The target is an AAA ATPase from Bacillaceae.

Target sequence: MTKEMMEDLLRSVTKLLEEINELQTKSKQMDELFLSLEIRANNIELTLNGLQQNVVRLDQRIATVVERQLEKSTNKFLSQGIIQ

Starting minibinder sequence: SLRRQVRENAALGLRLYRRAIRLAEFVPRNMPGLPELADALYRAAERARSIARDIREVKGAKLRRLERLAS

Predicted complex (target, then binder):
Amino acid sequence: MTKEMMEDLLRSVTKLLEEINELQTKSKQMDELFLSLEIRANNIELTLNGLQQNVVRLDQRIATVVERQLEKSTNKFLSQGIIQ
Amino acid sequence: SLRRQVRENAALGLRLYRRAIRLAEFVPRNMPGLPELADALYRAAERARSIARDIREVKGAKLRRLERLAS
């Protein structure tokens, strides 16, 4: 093996190890990105759950208003003697 | 795109694995230090393969989960 062949081999090994280290860094950066996306997805889920609860509360308020309106109408009819 | 990054970086890891194997097999063992260099290259090959497998399988599974949430 010539000196030039040995130098080329060592350059190739050095470049290879550097590329593997760069790949490891990219892999870690992908982990950070996935974690960030998971946090965003969870926050969206919490927001949607909150909206669903607001819809449930609104439905309950509407039901209460309707029930009170029916109660008022019935009491008015009873006091006037229309319903017996 | 993240799908492209998973695919391309996993493929890169397999190419680095194969290159490390080829270099390790090229290294002569007739001088002090050269068997150790070949051994280091086999370890580097396993490291590259491990990274590629993690990207393809673990990160790929995470990507598919996120894509289901977005659908």
């Amino acid at each position: 093996m010539t000196k030039e062949m040995m130098e080329d081999l060592l350059r190739s090994v050095t470049k290879l190890l550097e590329e593997i280290n760069e790949l490891q860094t990219k892999s870690k950066q992908m982990d950070e990105l996935f974690l960030s996306l998971e946090i965003r997805a969870n926050n969206i889920e919490l927001t949607l759950n909150g909206l669903q609860q607001n819809v449930v509360r609104l439905d309950q308020r509407i039901a209460t208003v309707v029930e009170r309106q029916l109660e008022k109408s019935t009491n008015k009819f009873l006091s006037q003697g229309i319903i017996q | 795109s993240l799908r492209r990054q998973v695919r391309e970086n996993a493929a890169l890891g397999l190419r680095l694995y194969r290159r490390a194997i080829r270099l390790a097999e090229f290294v002569p063992r007739n001088m002090p230090g050269l068997p150790e260099l070949a051994d280091a290259l086999y370890r580097a090959a396993e490291r590259a393969r491990s990274i590629a497998r993690d990207i393809r399988e673990v990160k790929g599974a995470k990507l598919r989960r996120l894509e289901r949430l977005a659908s």

Every structure and binding outcome described here comes from computation rather than experiment.

## Trial 1: V6→F

Binder V6, in helix 1, only grazes target M30 and F34. In silico, the V6→F variant's affinity is on par with the starting design, so the mutation is not kept. The ring packs against both residues and binder N9 reaches target M30, but binder L2 loses target F34 and binder I55 loses target S27. The gains and losses may cancel.

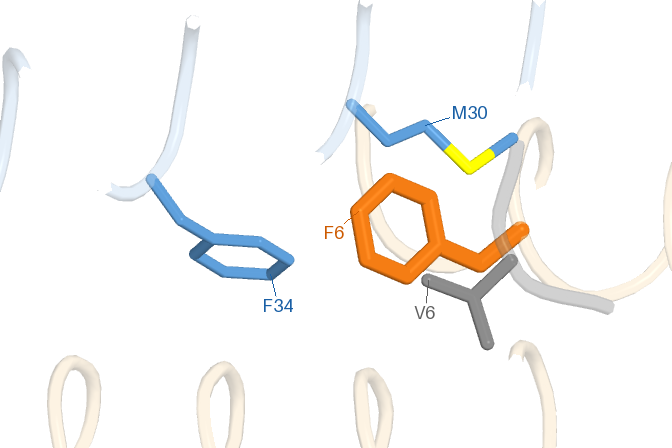
V6→F beside target M30 and F34, with the old side chain in gray, the new one in orange and target residues in blue. The close-ups each come from a single predicted structure, whose polar contacts are dashed; only those that persist from model to model count as bonds in the text.

## Trial 2: E25→R

Binder E25, in helix 1, has no stable contact with the target. When E25→R is introduced, predicted binding holds steady, and E25 stays. Arginine finds no partner either, which probably explains why reversing the charge matters little.

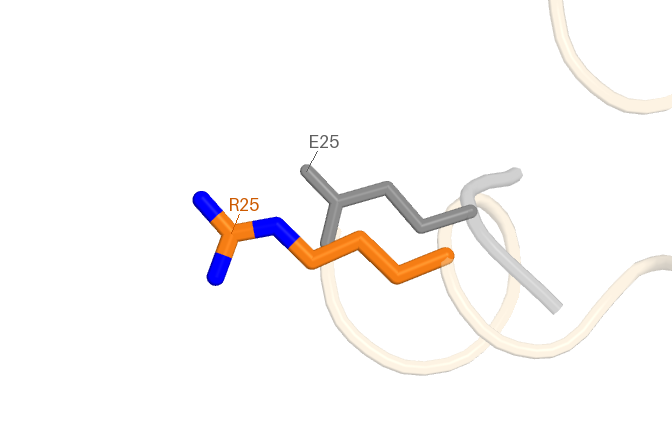
E25→R, with no target residue near enough to draw.

## Trial 3: A20→G

Binder A20, in helix 1, lightly brushes target L16. The computed binding verdict for A20→G is an improvement, making this the best design so far. Glycine lacks alanine's methyl group but makes similarly marginal contact, so the contacts do not explain the gain.

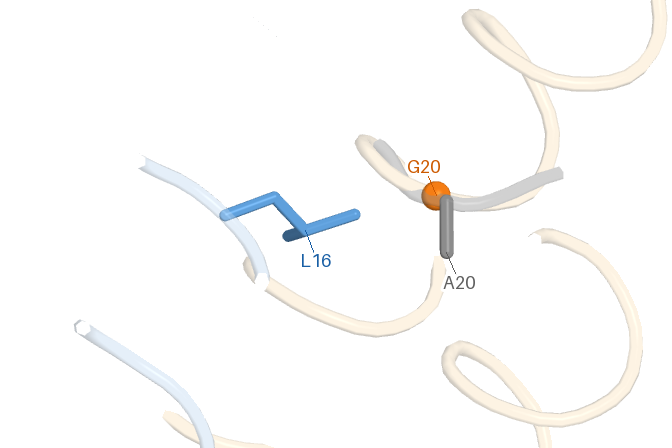
A20→G beside target L16.

## Trial 4: L69→R

Binder L69, near the end of helix 2, hardly reaches target A41. The L69→R variant's modelled affinity improves over the best design so far, and the mutation is carried forward. Arginine packs against target A41, hydrogen-bonds to N42 and forms a salt bridge with E45. A long, positive side chain likely suits this polar, acidic patch better than leucine, which can make neither bond.

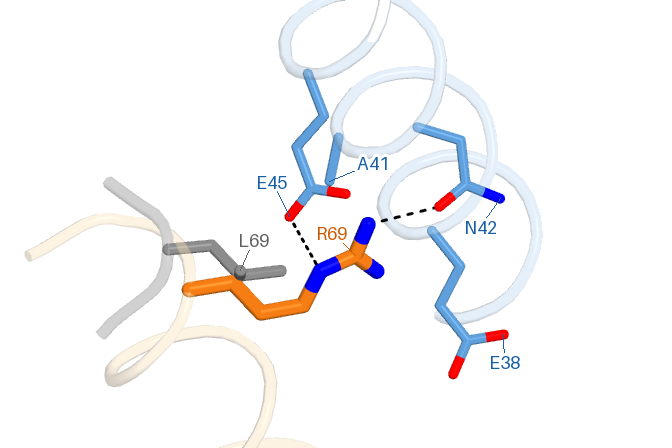
L69→R with target E38, A41, N42 and E45.

## Trial 5: G20→A

Binder G20 sits at the edge of contact with target L16. When G20→A restores the original residue, now alongside R69, predicted binding holds steady, and glycine stays. Alanine also just skims target L16. Glycine's earlier advantage does not reappear, so it may be small or depend on the rest of the sequence.

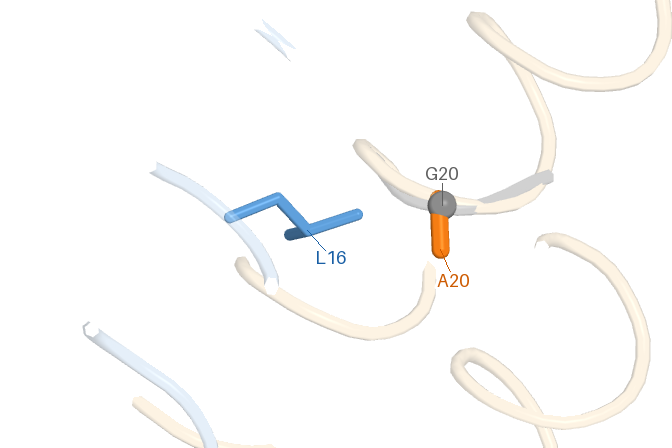
G20→A beside target L16.

## Trial 6: L23→V

Binder L23, in helix 1, rests against target S12 and L16. For L23→V, the prediction is weaker binding, so leucine is retained. Valine makes only glancing contact with target L9 and V13. It is probably too short to fill the space leucine occupies, and its β-branched shape is also less suited to a helix.

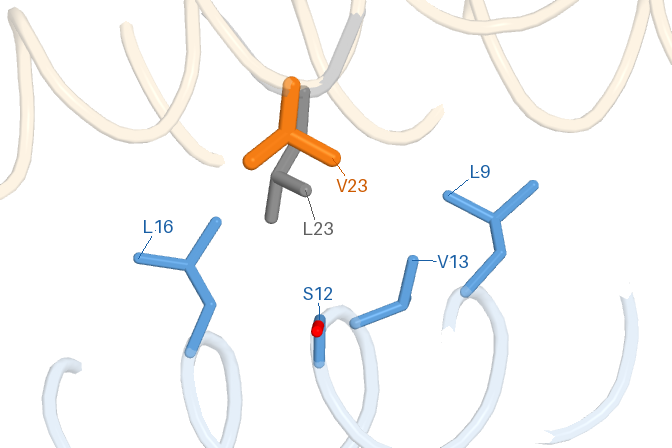
L23→V with target L9, S12, V13 and L16.

## Trial 7: V27→I

Binder V27, in the loop between the helices, lies against target L9. The V27→I variant's computed affinity is level with the best design so far, and valine stays. Isoleucine keeps the same hydrophobic contact, and its extra carbon appears to add little.

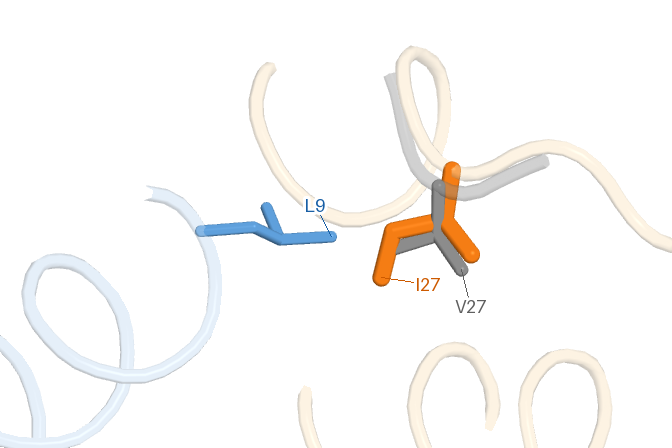
V27→I beside target L9.

## Trial 8: I55→L

Binder I55, in helix 2, packs against target S27. When I55→L is introduced, predicted binding declines, and the mutation is dropped. Leucine contacts target M30 instead of S27. The two side chains are the same size, which suggests that isoleucine's branching close to the backbone fits better against the small serine.

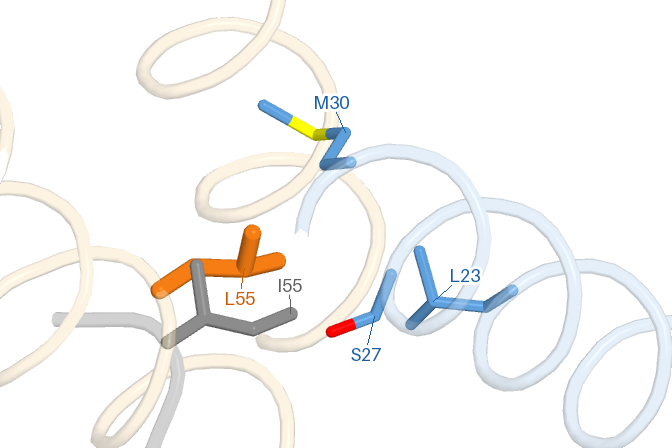
I55→L with target L23, S27 and M30.

## Trial 9: M31→A + K62→R

Binder M31, in the loop, has no lasting target contact, while binder K62, in helix 2, leans on target F34. The modelled verdict for M31→A + K62→R is stronger binding, and both mutations join the best design so far.

Binder R62 keeps the contact with target F34 and adds salt bridges to D31 and E38, while binder A31 engages nothing. Elsewhere, binder N9 gains target M30 and binder L66 loses target F34. Arginine's broad, charged head spanning the acidic residues is a plausible cause, but neither mutation is tested alone.

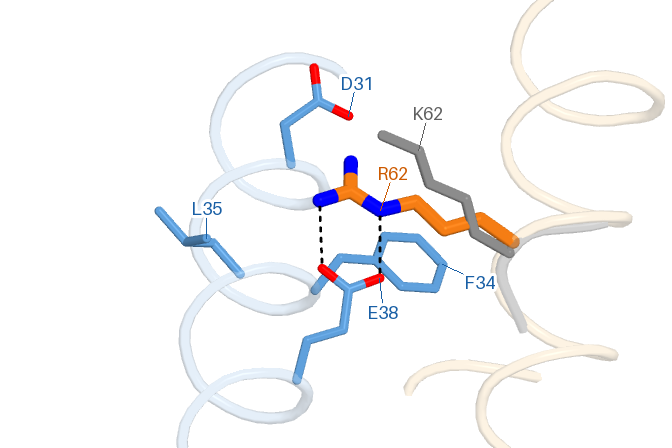
K62→R with target D31, F34, L35 and E38.

## Trial 10: G20→A

With A31 and R62 in the binder, its G20 still only brushes target L16. In silico, the G20→A variant's affinity matches the best design so far, so glycine remains. Alanine now packs against target L16, but binder N9 loses target K26 and M30. Either small residue seems acceptable here.

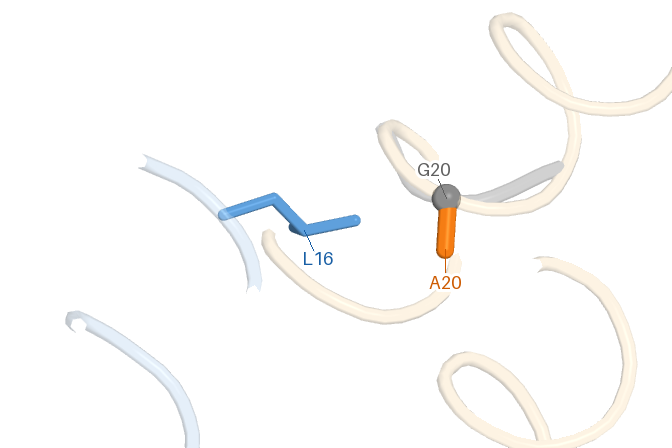
G20→A next to target L16.

## Trial 11: R22→E

Binder R22, in helix 1, makes no consistent contact with the target. With R22→E in place, predicted binding is about the same, and the mutation is left out. Glutamate has no target partner either, so the charge here appears unimportant to the interface.

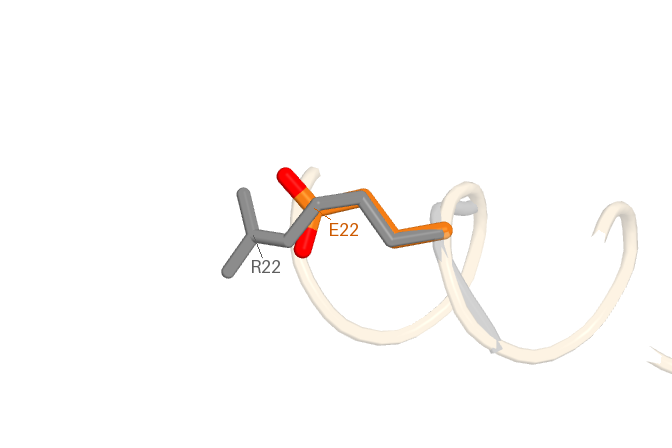
R22→E, with no target residue within drawing range.

## Trial 12: G20→L

Binder G20 has no side chain and scarcely meets target L16. The computed verdict for G20→L is weaker binding, and glycine is kept. The new leucine packs against target L16 and I20, but binder L16 loses target L16 and L23, and binder L23 loses target S12. The added bulk probably crowds the interface and displaces the neighboring leucines.

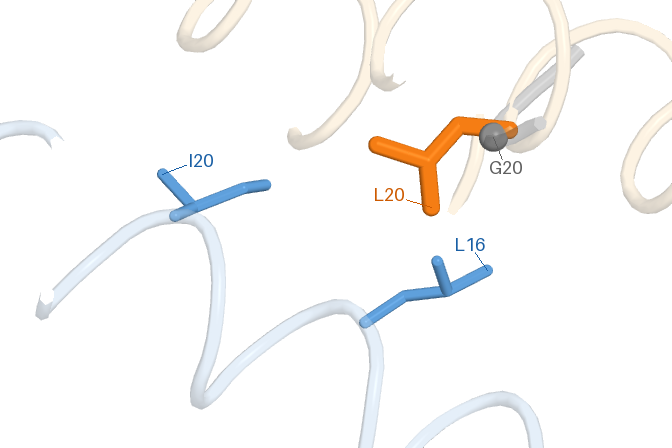
G20→L with target L16 and I20.

## Trial 13: G20→K + R47→K

Binder G20 grazes target L16, while binder R47, in helix 2, lies against target I20 and hydrogen-bonds to N21. The G20→K + R47→K variant's predicted affinity falls far below the best design so far, and neither mutation is kept.

No reliable bound arrangement emerges, so the new contacts are unknown. Lysine at position 20 may force bulk and charge against a hydrophobic surface, and lysine at 47 may fail to replace arginine's hydrogen bond. Their effects cannot be separated.

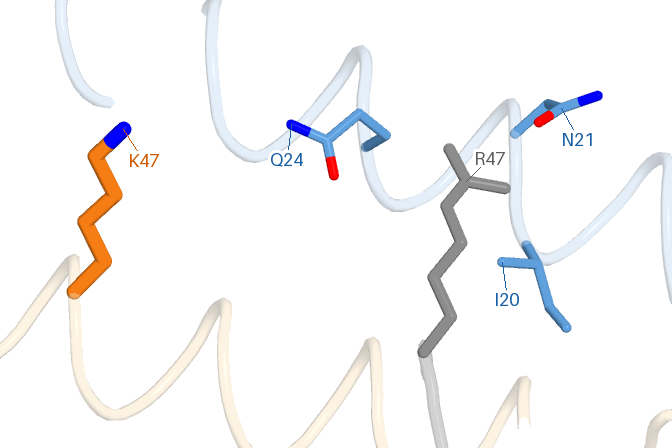
R47→K with target I20, N21 and Q24, shown with the variant laid onto the earlier design's pose.

## Trial 14: L14→V

Binder L14, in helix 1, has no regular partner on the target. When L14→V is introduced, modelled binding holds steady, and leucine stays. Valine makes no stable contact either, which is likely why a swap that is costly at binder position 23 is tolerated here.

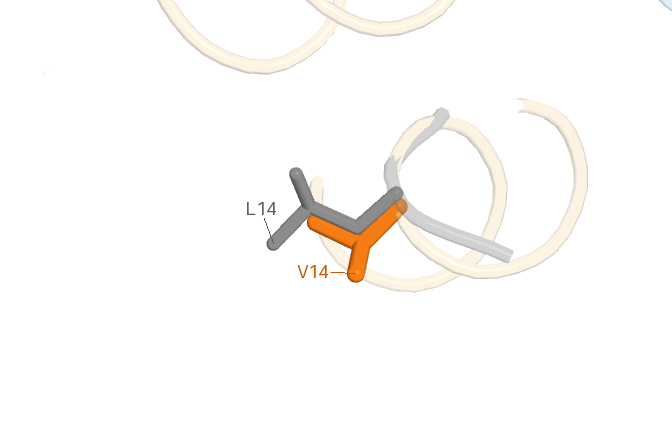
L14→V, with no target residue close enough to show.

## Trial 15: P28→E

Binder P28, in the loop, touches target M1. For P28→E, the prediction is essentially unchanged binding, so proline remains. Glutamate makes no lasting target contact, suggesting that the contact with the tip of the target chain contributes little.

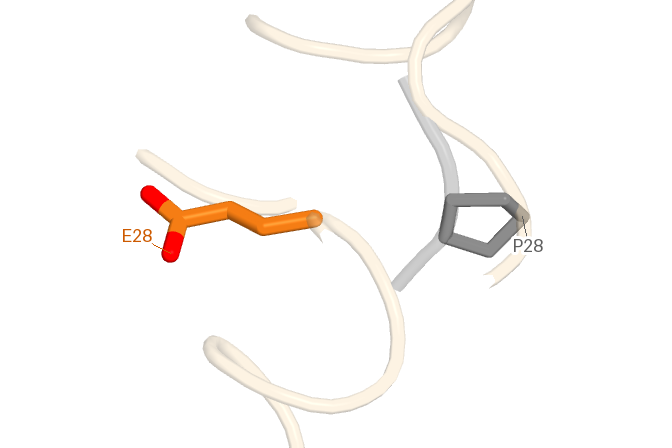
P28→E, with the old binder laid onto the new pose and no target residue near enough to draw.

## Trial 16: L12→Y

Binder L12, in helix 1, sits against target L23. The L12→Y variant's computed affinity is on par with the best design so far, and it is not adopted. Tyrosine packs against target L23 and E19 and hydrogen-bonds to E19. That bond may do little more than replace bonds to water.

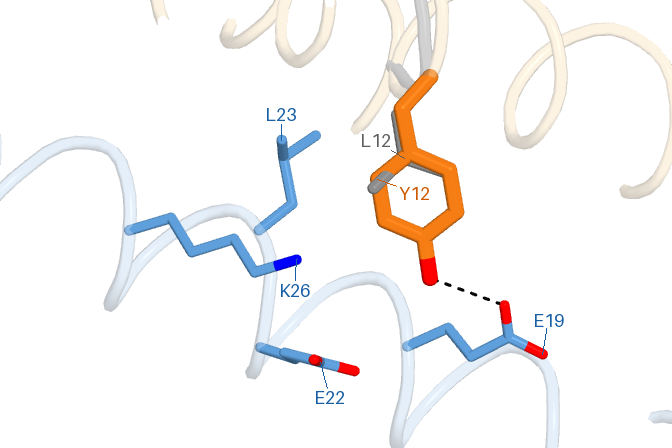
L12→Y with target E19, E22, L23 and K26.

## Trial 17: L41→I

Binder L41, in helix 2, packs against target V13. When L41→I is introduced, predicted binding stays level, and leucine is retained. Isoleucine keeps that contact, while binder L23 gains target V13 and binder L34 loses target M6. The hydrophobic packing seems to shift without net benefit.

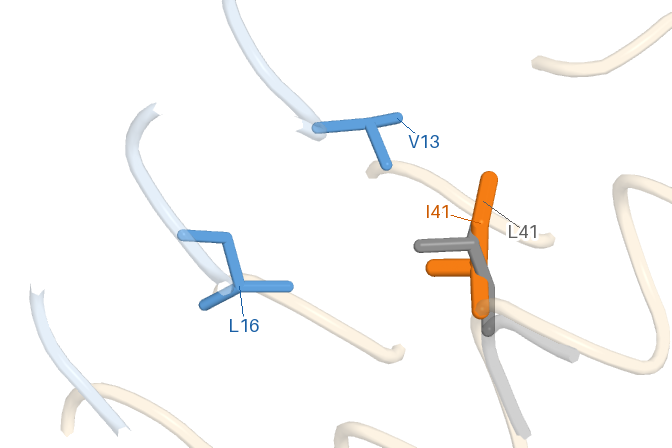
L41→I with target V13 and L16.

## Trial 18: L23→H + K59→N

Binder L23 rests on target S12 and L16. Binder K59, in helix 2, lies along target S27, M30 and F34, with a hydrogen bond to S27 and a salt bridge to D31. The modelled verdict for L23→H + K59→N is much weaker binding, and both mutations are discarded.

Histidine only skims target L9, S12 and L16, and asparagine retains just target F34. Binder Q5, L12 and V27 lose packing contacts, although binder V6, L66 and R69 gain some. Poorer hydrophobic fit at position 23 and lost reach and charge at 59 could both contribute, in unknown shares.

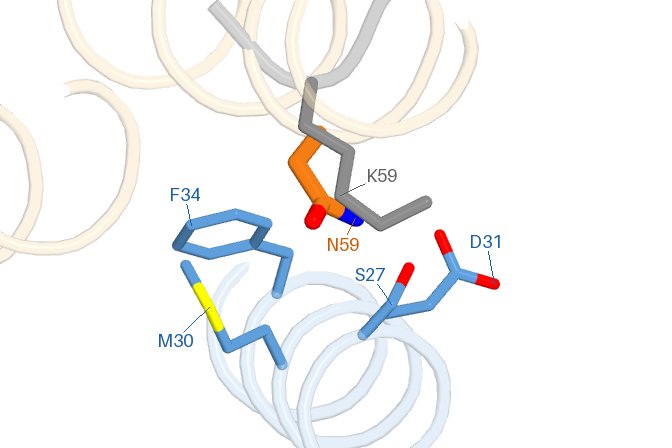
K59→N with target S27, M30, D31 and F34.

## What the predictions favor

The best design overall comes from trial 9. It carries A20→G + M31→A + K62→R + L69→R and is predicted to bind far better than the start, with a confidently modelled interface.

Final sequence: SLRRQVRENAALGLRLYRRGIRLAEFVPRNAPGLPELADALYRAAERARSIARDIREVKGARLRRLERRAS

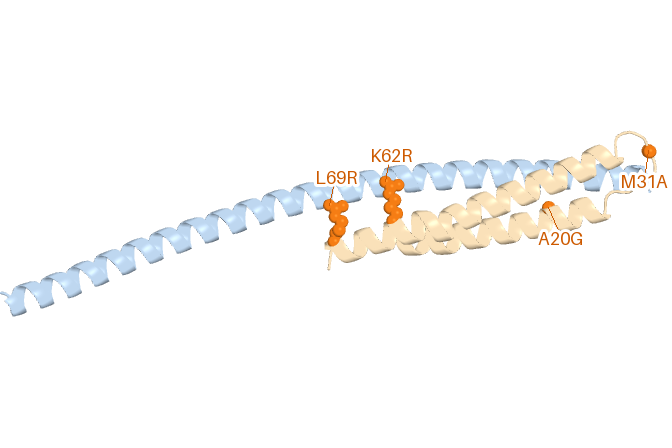
The final complex, with the target in pale blue, the binder in pale orange and side chains that differ from the start as orange spheres.

The predictions favor hydrophobic side chains along the target's helical face from L9 to L23, supplied by binder L12, L16, L23, F26, V27, L37, L41, A48 and I51. Shape matters in places: binder position 23 prefers leucine to valine, and position 55, facing target S27, prefers isoleucine to leucine. Position 20 does best with glycine or alanine.

Farther along, binder L2 and L63 cover target F34, and the models favor long, positive side chains opposite the target's acidic residues. Binder K59 pairs with target D31, R62 with D31 and E38, and R69 with E45.

The predictions argue against bulk at binder position 20 and shortening at 23. Binder R47 and K59 are also worth preserving, though the evidence for each comes only from paired mutations. Larger aromatics at positions 6 and 12, and charge reversals away from the interface, bring no predicted gain.